Interviewer: The target is a bacterial acylphosphatase, with this sequence: MENNQITVHGRVQGVGFRAATKQIAEQIGVSGWVKNQPDGTVLIEAEGEHGKLQEFIKKIDEGPTPFSKVEALDVKNKSEMNNYKKFKVVQ

The starting nanobody, numbered sequentially along its chain, is: EVQLVESGGGLVQPGRSLTLSCAASGFDFRKASMGWYRQAPGKQRELVAAIRKTLIYYADSVKGRFTISRDNAKNSIYLQMNSLRPEDTALYYCAAWDRYLSNEDYWGQGTQVTVSS

Here is the predicted structure of the unmutated complex.
Amino acid sequence: MENNQITVHGRVQGVGFRAATKQIAEQIGVSGWVKNQPDGTVLIEAEGEHGKLQEFIKKIDEGPTPFSKVEALDVKNKSEMNNYKKFKVVQ
Amino acid sequence: EVQLVESGGGLVQPGRSLTLSCAASGFDFRKASMGWYRQAPGKQRELVAAIRKTLIYYADSVKGRFTISRDNAKNSIYLQMNSLRPEDTALYYCAAWDRYLSNEDYWGQGTQVTVSS
Repeated sequence: MENNQITVHGRVQGVGFRAATKQIAEQIGVSGWVKNQPDGTVLIEAEGEHGKLQEFIKKIDEGPTPFSKVEALDVKNKSEMNNYKKFKVVQ
Repeated sequence: EVQLVESGGGLVQPGRSLTLSCAASGFDFRKASMGWYRQAPGKQRELVAAIRKTLIYYADSVKGRFTISRDNAKNSIYLQMNSLRPEDTALYYCAAWDRYLSNEDYWGQGTQVTVSS
């Protein structure tokens, strides 16, 4: 079980990114949350098995909606687990 | 040369329906992302609906009322707009981009939709 903080750069707000991210997380089996940031990025905290997190990150990088344009991902492995039970969209 | 040509805008009464069309050329239509943006006076342009292969997106304000579709034989996308409201009044733009071709956004000239009594 790992915890990753992911910052997503690009055309990622106003394109359905957060809702699609939640759907992908639920399908793969990753918990945590996603939110828009004031600087135009999207911030994700994701917890799960290493292989599931790798699959999740790959789906996010590909662009989870037709007009999502992901230009960069900054991924930080956090040492602390928050033990989230589900994945939710945060404002 | 990429070209996007919208049609189908007009003046309609609330509760009525309208279909927008966008004919595309100059790129691999089957793999591209295509969609509809709208811009009302004094507002920011917003994505209304989009399609790439089988992946479809709708803005919450239009879910259940609008349907995007694609016809690969005609290189066209459509926006069926049902139960139109005055708030849907805007200039509607066809848009396209292709991650694997140029990674640029392409825009049509727009078609006006006005919903008024």

Designer: Every structure and binding outcome here is computed, and none is measured.

Interviewer: Explain what L to F at position 55, together with Y to F at position 57, does to the nanobody's binding.

Designer: The pair enhances predicted binding, and both mutations carry forward. In CDR2, F55 keeps leucine's contacts with the target's T65 and P66 and also reaches P64. Without its hydroxyl, the ring at 57 trades the target's V15 and P66 for A19, A20 and T65, while staying on G16. Nonpolar rings plausibly suit these prolines and small residues, though neither mutation can take sole credit.

Elsewhere, the binder gains hydrogen bonds to the target's G14 and Q23 and a salt bridge to K22, and loses hydrogen bonds to E62, G63 and K69.

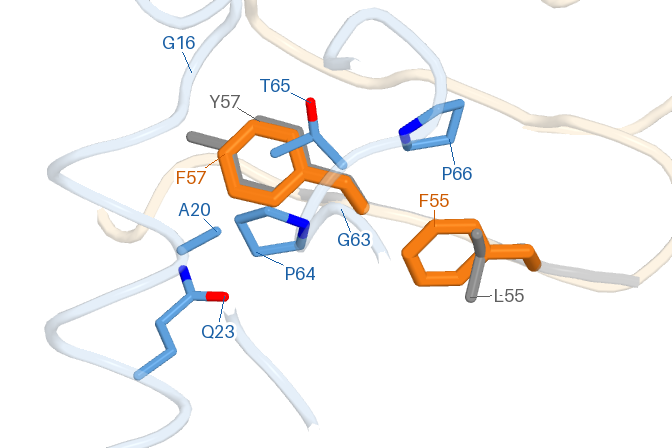
L to F at position 55 and Y to F at position 57, with old side chains gray, new ones orange, and target residues including A20, P64, T65 and P66 blue. These views use one predicted model apiece and draw its polar contacts as dashes; the text follows the consensus of the predictions, so the two can differ.

Interviewer: Tell me whether W to S at position 97, with D to E at position 105, affects binding.

Designer: It seems to: predicted binding weakens sharply. In CDR3, W97 lies against the target's R11, F67 and S68, and the binder's D105 forms a salt bridge with that arginine. Serine removes a broad ring, while glutamate keeps the charge but extends it. The variant has no reliable placement, so lost packing is only a likely cause.

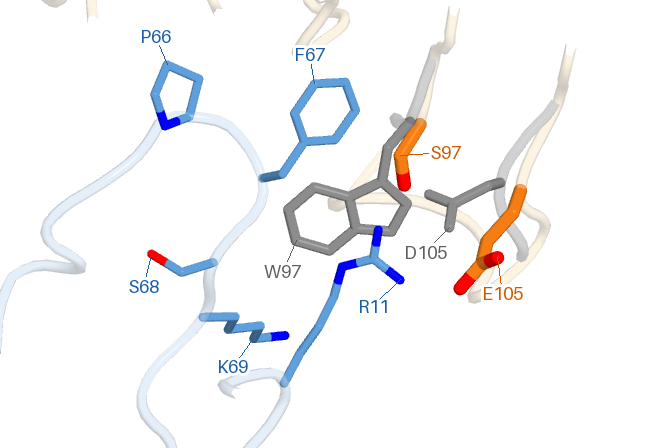
W to S at position 97 and D to E at position 105, beside target R11, F67 and S68.

Interviewer: What is the net effect of Y to S at position 100?

Designer: A large net loss in predicted binding. Neither residue makes a lasting contact with the target, yet CDR2 loses its hydrogen bond to the target's P66 and its packing against P64 and A20. Tyrosine may support the shape of CDR3, but direct contacts don't explain the result.

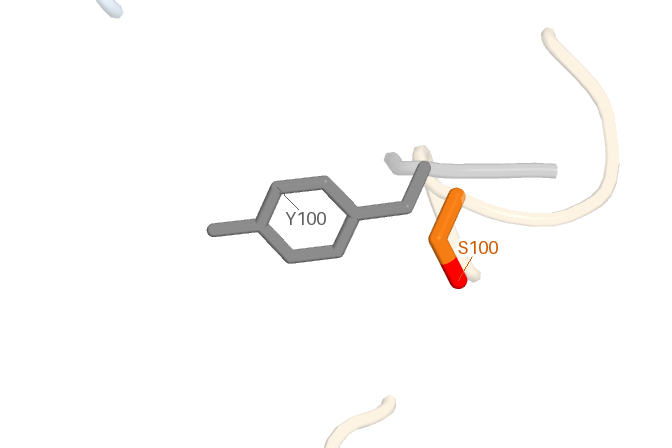
Y to S at position 100 of the binder.

Interviewer: Would L to K at position 101 bind less well than the best design so far?

Designer: Yes, far less well, by prediction. This CDR3 position also has no consistent target contact before or after. The binder loses hydrogen bonds to the target's G14 and P66 and gains others to E62 and K69, which suggests an indirect effect of swapping a nonpolar residue for a charged one.

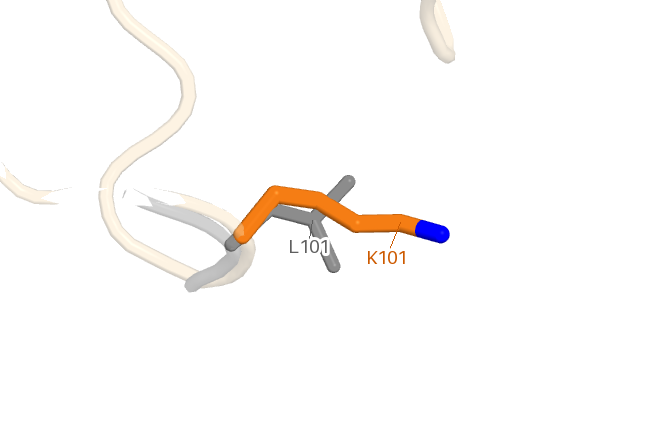
L to K at position 101 of the binder.

Interviewer: Explain what D to N at position 105 does.

Designer: It enhances modelled binding and is kept. The salt bridge to the target's R11 becomes a hydrogen bond, and asparagine also rests against the target's F67. A neutral amide probably sits more comfortably than a charge beside that ring, while still partnering the arginine.

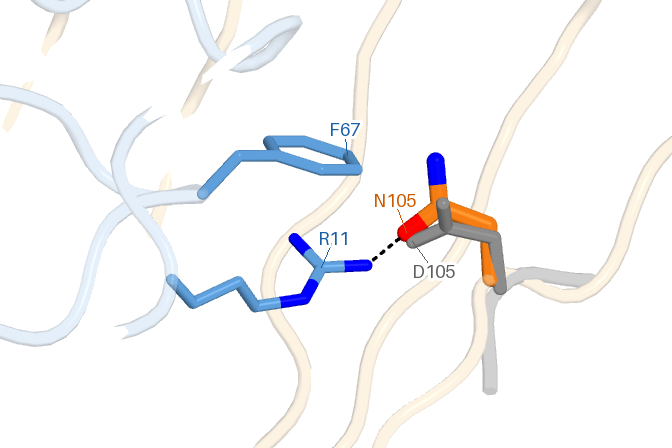
D to N at position 105, beside target R11 and F67.

Interviewer: Does G to Y at position 35, with N to W at position 105, affect binding?

Designer: It seems to: computed binding falls steeply. In CDR1, G35 only grazes the target's F67, which the binder's N105 also contacts. Large rings could crowd that phenylalanine out, and the amide that bonds to the target's R11 is gone. With no dependable pose, this remains an inference.

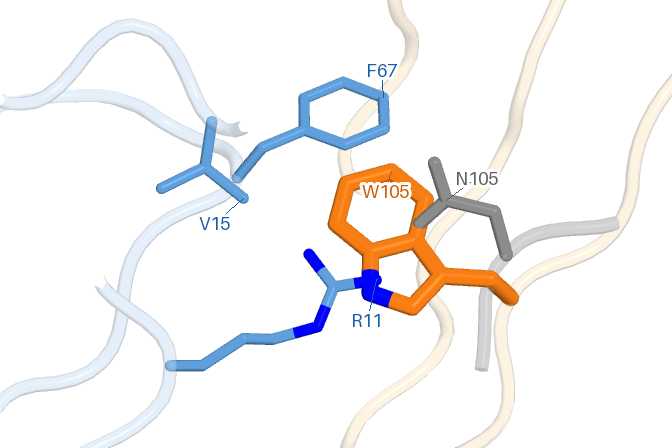
N to W at position 105, near target R11, V15 and F67.

Interviewer: What is the net effect of F to W at position 57 plus A to L at position 59?

Designer: A predicted net gain, and both carry forward. Tryptophan keeps the target's A19, A20 and T65, gives up G16, and adds P66 and Q23, with a hydrogen bond to the latter. Its larger ring spans helix and loop and offers an NH that phenylalanine lacks. Leucine merely brushes the target's A19 and Q23, so tryptophan looks the likelier contributor, though this variant doesn't separate them. Meanwhile, the binder's R52 largely lets go of the target's P66.

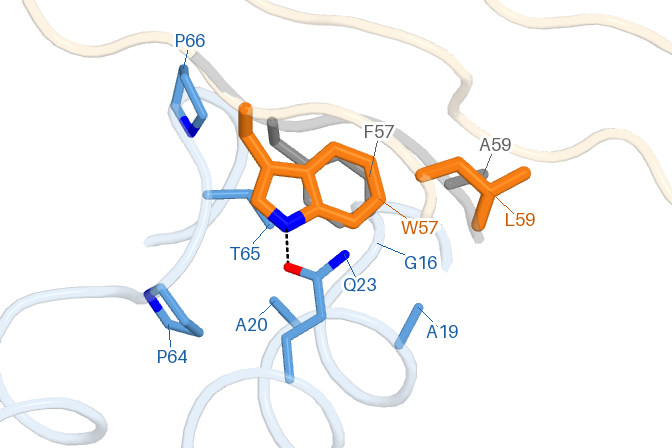
F to W at position 57 and A to L at position 59, near target A19, A20, Q23 and P66.

Interviewer: Would W to L at position 57 bind less well?

Designer: Yes, it is expected to bind far less well, and no convincing complex emerges. Leucine is still hydrophobic, but it cannot hydrogen-bond to the target's Q23 and is probably too small to span helix and loop.

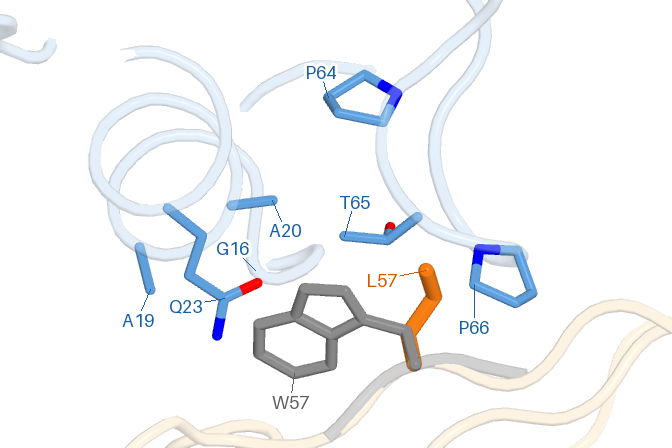
W to L at position 57, near target A19, A20, Q23 and T65.

Interviewer: Explain what W to Q at position 57 and W to E at position 97 do together.

Designer: They severely impair predicted binding, leaving the pose uncertain. One tryptophan covers the target's helix around A20, and the other its R11, F67 and K69. Flexible polar side chains presumably cannot replace those flat surfaces, though the blame can't be divided.

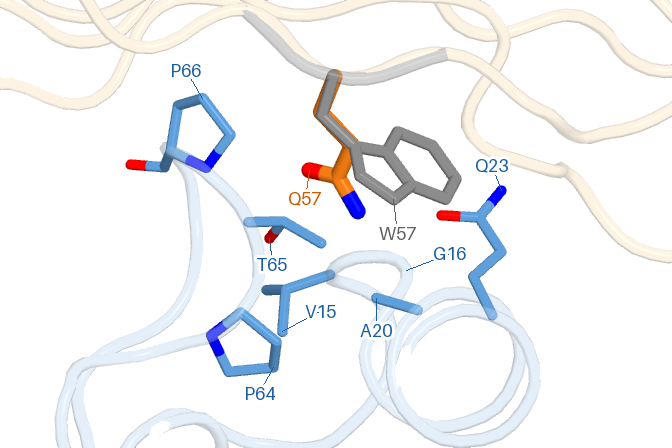
W to Q at position 57, near target A20, Q23 and P66.

Interviewer: Tell me whether S to L at position 33, with W to M at position 57, affects binding.

Designer: Apparently so: modelled binding weakens greatly, with no trustworthy pose. In CDR1, S33 nestles against the target's P66 and F67 and hydrogen-bonds to the proline's backbone. Leucine adds bulk and cannot make that bond, while methionine lacks tryptophan's ring and NH. Either could be responsible.

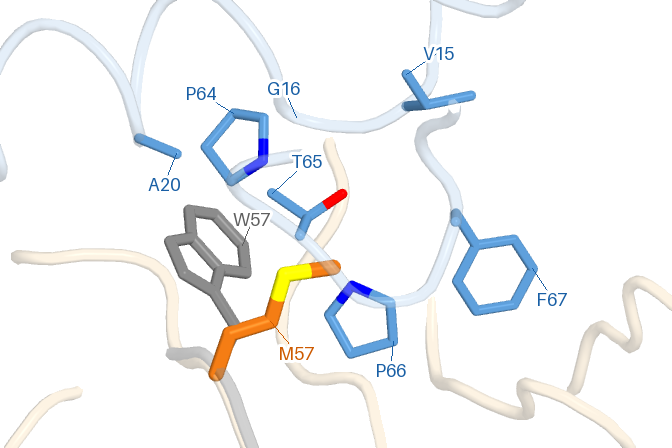
W to M at position 57, near target A20, T65 and P66.

Interviewer: What is the net effect of G to W at position 35 with N to Y at position 105?

Designer: A large predicted loss, and the binder can't be placed reliably. Two small residues bordering the target's F67 again become aromatic. Exchanging which ring goes where doesn't help, consistent with a shortage of room, although neither position is changed alone.

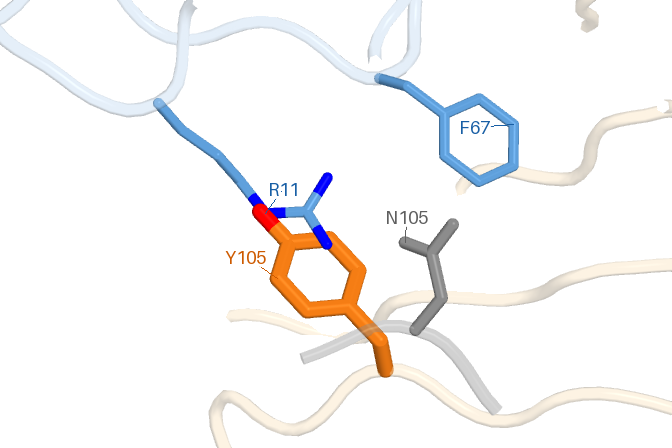
N to Y at position 105, beside target R11 and F67.

Interviewer: Would S to Y at position 33 bind less well?

Designer: Yes, far less well in the prediction, which settles on no clear pose. This isolates position 33. Tyrosine has a hydroxyl too, but its ring probably carries it too far to bond with the target's P66 backbone and crowds the loop that serine fits against.

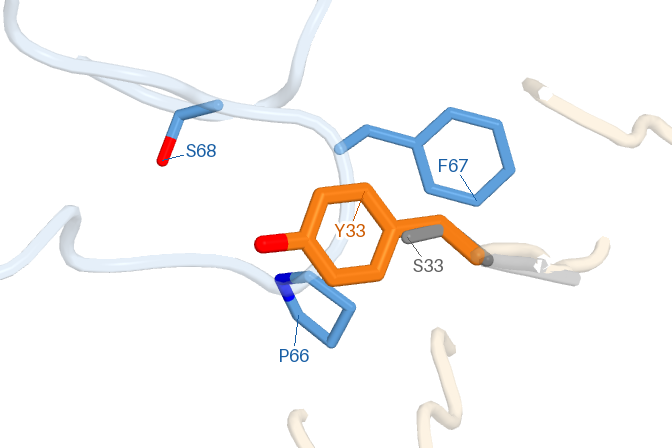
S to Y at position 33, beside target P66, F67 and S68.

Interviewer: Explain what L to A at position 59 and R to P at position 99 do.

Designer: They leave predicted binding about unchanged, so neither is kept. Alanine still skims the target's Q23, and proline removes a positive charge near the target's like-charged K69. Unless the effects cancel, neither matters much, which also points to the binder's W57 for the earlier gain.

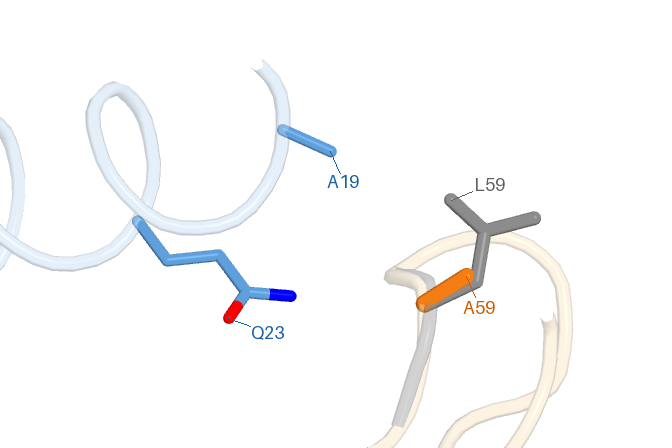
L to A at position 59, near target A19 and Q23.

Interviewer: Tell me whether I to L at position 51 affects binding.

Designer: It doesn't appear to in the prediction, and isoleucine stays. Both CDR2 residues make only glancing contact with the target's P66, so this similar side chain probably presents much the same surface.

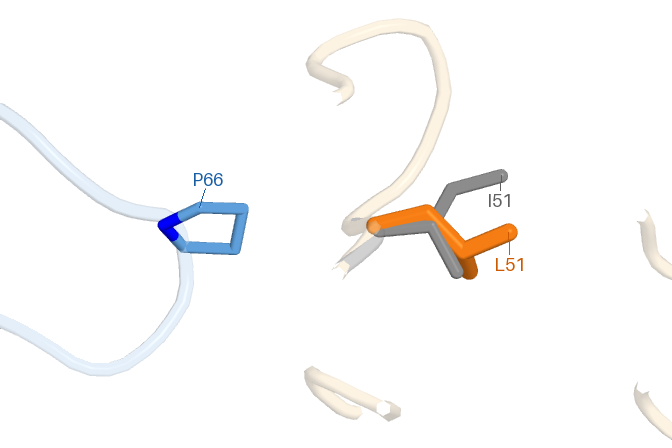
I to L at position 51, near target P66.

Interviewer: What is the net effect of R to W at position 52 with W to F at position 57?

Designer: A net loss in computed binding. The new tryptophan rests on the target's P66, which arginine hardly reaches. Phenylalanine returns to the target's G16, A19, A20 and T65, giving up P66 and the Q23 hydrogen bond. The added packing apparently doesn't compensate. Still, the loss is milder than with leucine at 57, suggesting that an aromatic ring preserves part of the fit.

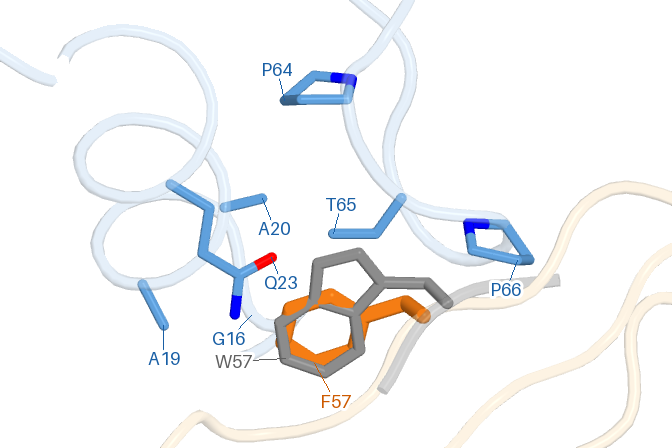
W to F at position 57, near target G16, A19, A20 and Q23.

Interviewer: Would W to Y at position 97 bind less well than the best design so far?

Designer: No, it is predicted to bind about as well, and tryptophan stays. Tyrosine loses the target's K69 but still covers R11 and F67, which seem to be the contacts that count.

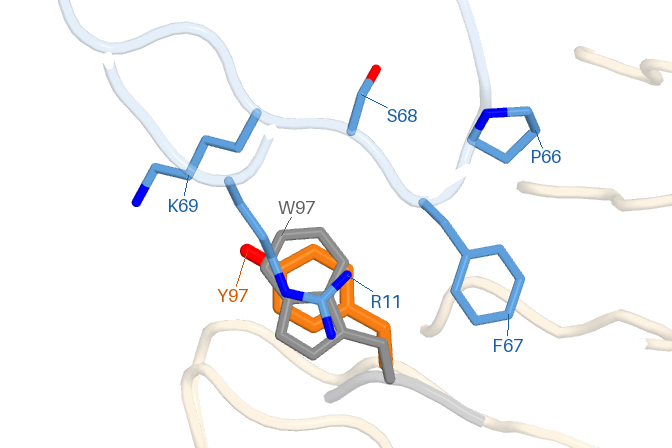
W to Y at position 97, beside target R11, F67 and K69.

Interviewer: Explain what A to L at position 95 does.

Designer: It drastically impairs predicted binding, and no credible pose remains. Alanine, at the base of CDR3, sits directly against the target's F67. Leucine likely fills the space that ring needs.

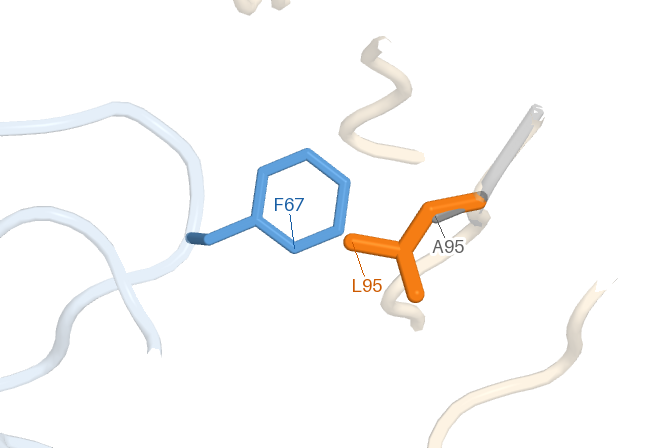
A to L at position 95, beside target F67.

Interviewer: Does R to M at position 52, with W to D at position 97, affect binding?

Designer: It seems to: expected binding weakens sharply, and the pose is unresolved. Arginine only brushes the target's P66, so I suspect the aspartate, which replaces a ring with a charge beside the target's F67. Every variant without an aromatic at 97 fares badly, but each carries a second mutation.

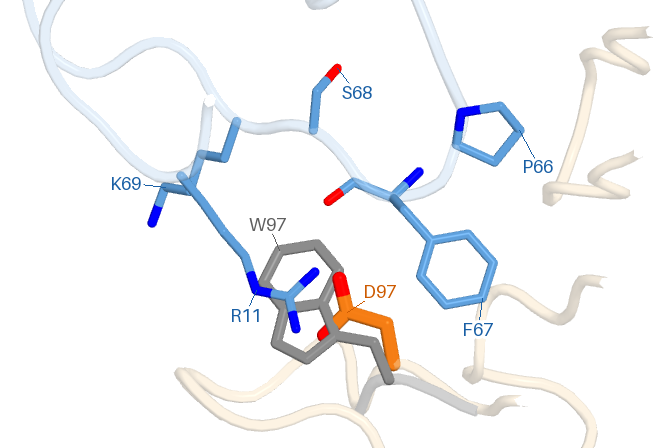
W to D at position 97, beside target R11, F67 and K69.

Interviewer: Which design comes out best overall?

Designer: The one with L to F at position 55, Y to W at position 57, A to L at position 59 and D to N at position 105. It is predicted to bind far better than the start, with a confidently modelled interface.

Its sequence is: EVQLVESGGGLVQPGRSLTLSCAASGFDFRKASMGWYRQAPGKQRELVAAIRKTFIWYLDSVKGRFTISRDNAKNSIYLQMNSLRPEDTALYYCAAWDRYLSNENYWGQGTQVTVSS

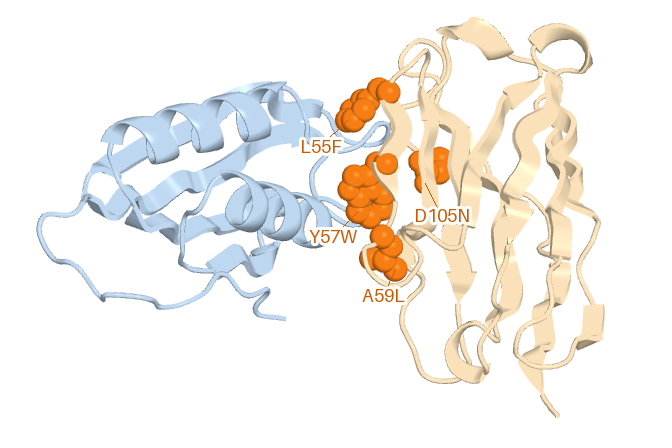
The whole final complex, with the target pale blue, the binder pale orange, and side chains that differ from the start as orange spheres.

Interviewer: What does this target want from a binder?

Designer: The predictions favor a snug pocket for the target's P66 and F67, lined by the binder's S33, Y37, L47, A50, A95, W97 and N105. They prefer a small hydrogen-bonding serine at 33, a small alanine at 95, tryptophan or tyrosine at 97, and a neutral amide at 105 facing the target's R11. Alongside, they favor phenylalanine at 55 over the target's P64 to P66 loop, and tryptophan at 57 linking that loop to the target's A19, A20 and Q23.

They disfavor bulk at 33 or 95, paired large rings at 35 and 105, and nonaromatic residues at 57 and probably 97. They also favor keeping the binder's Y100 and L101, even though neither steadily touches the target.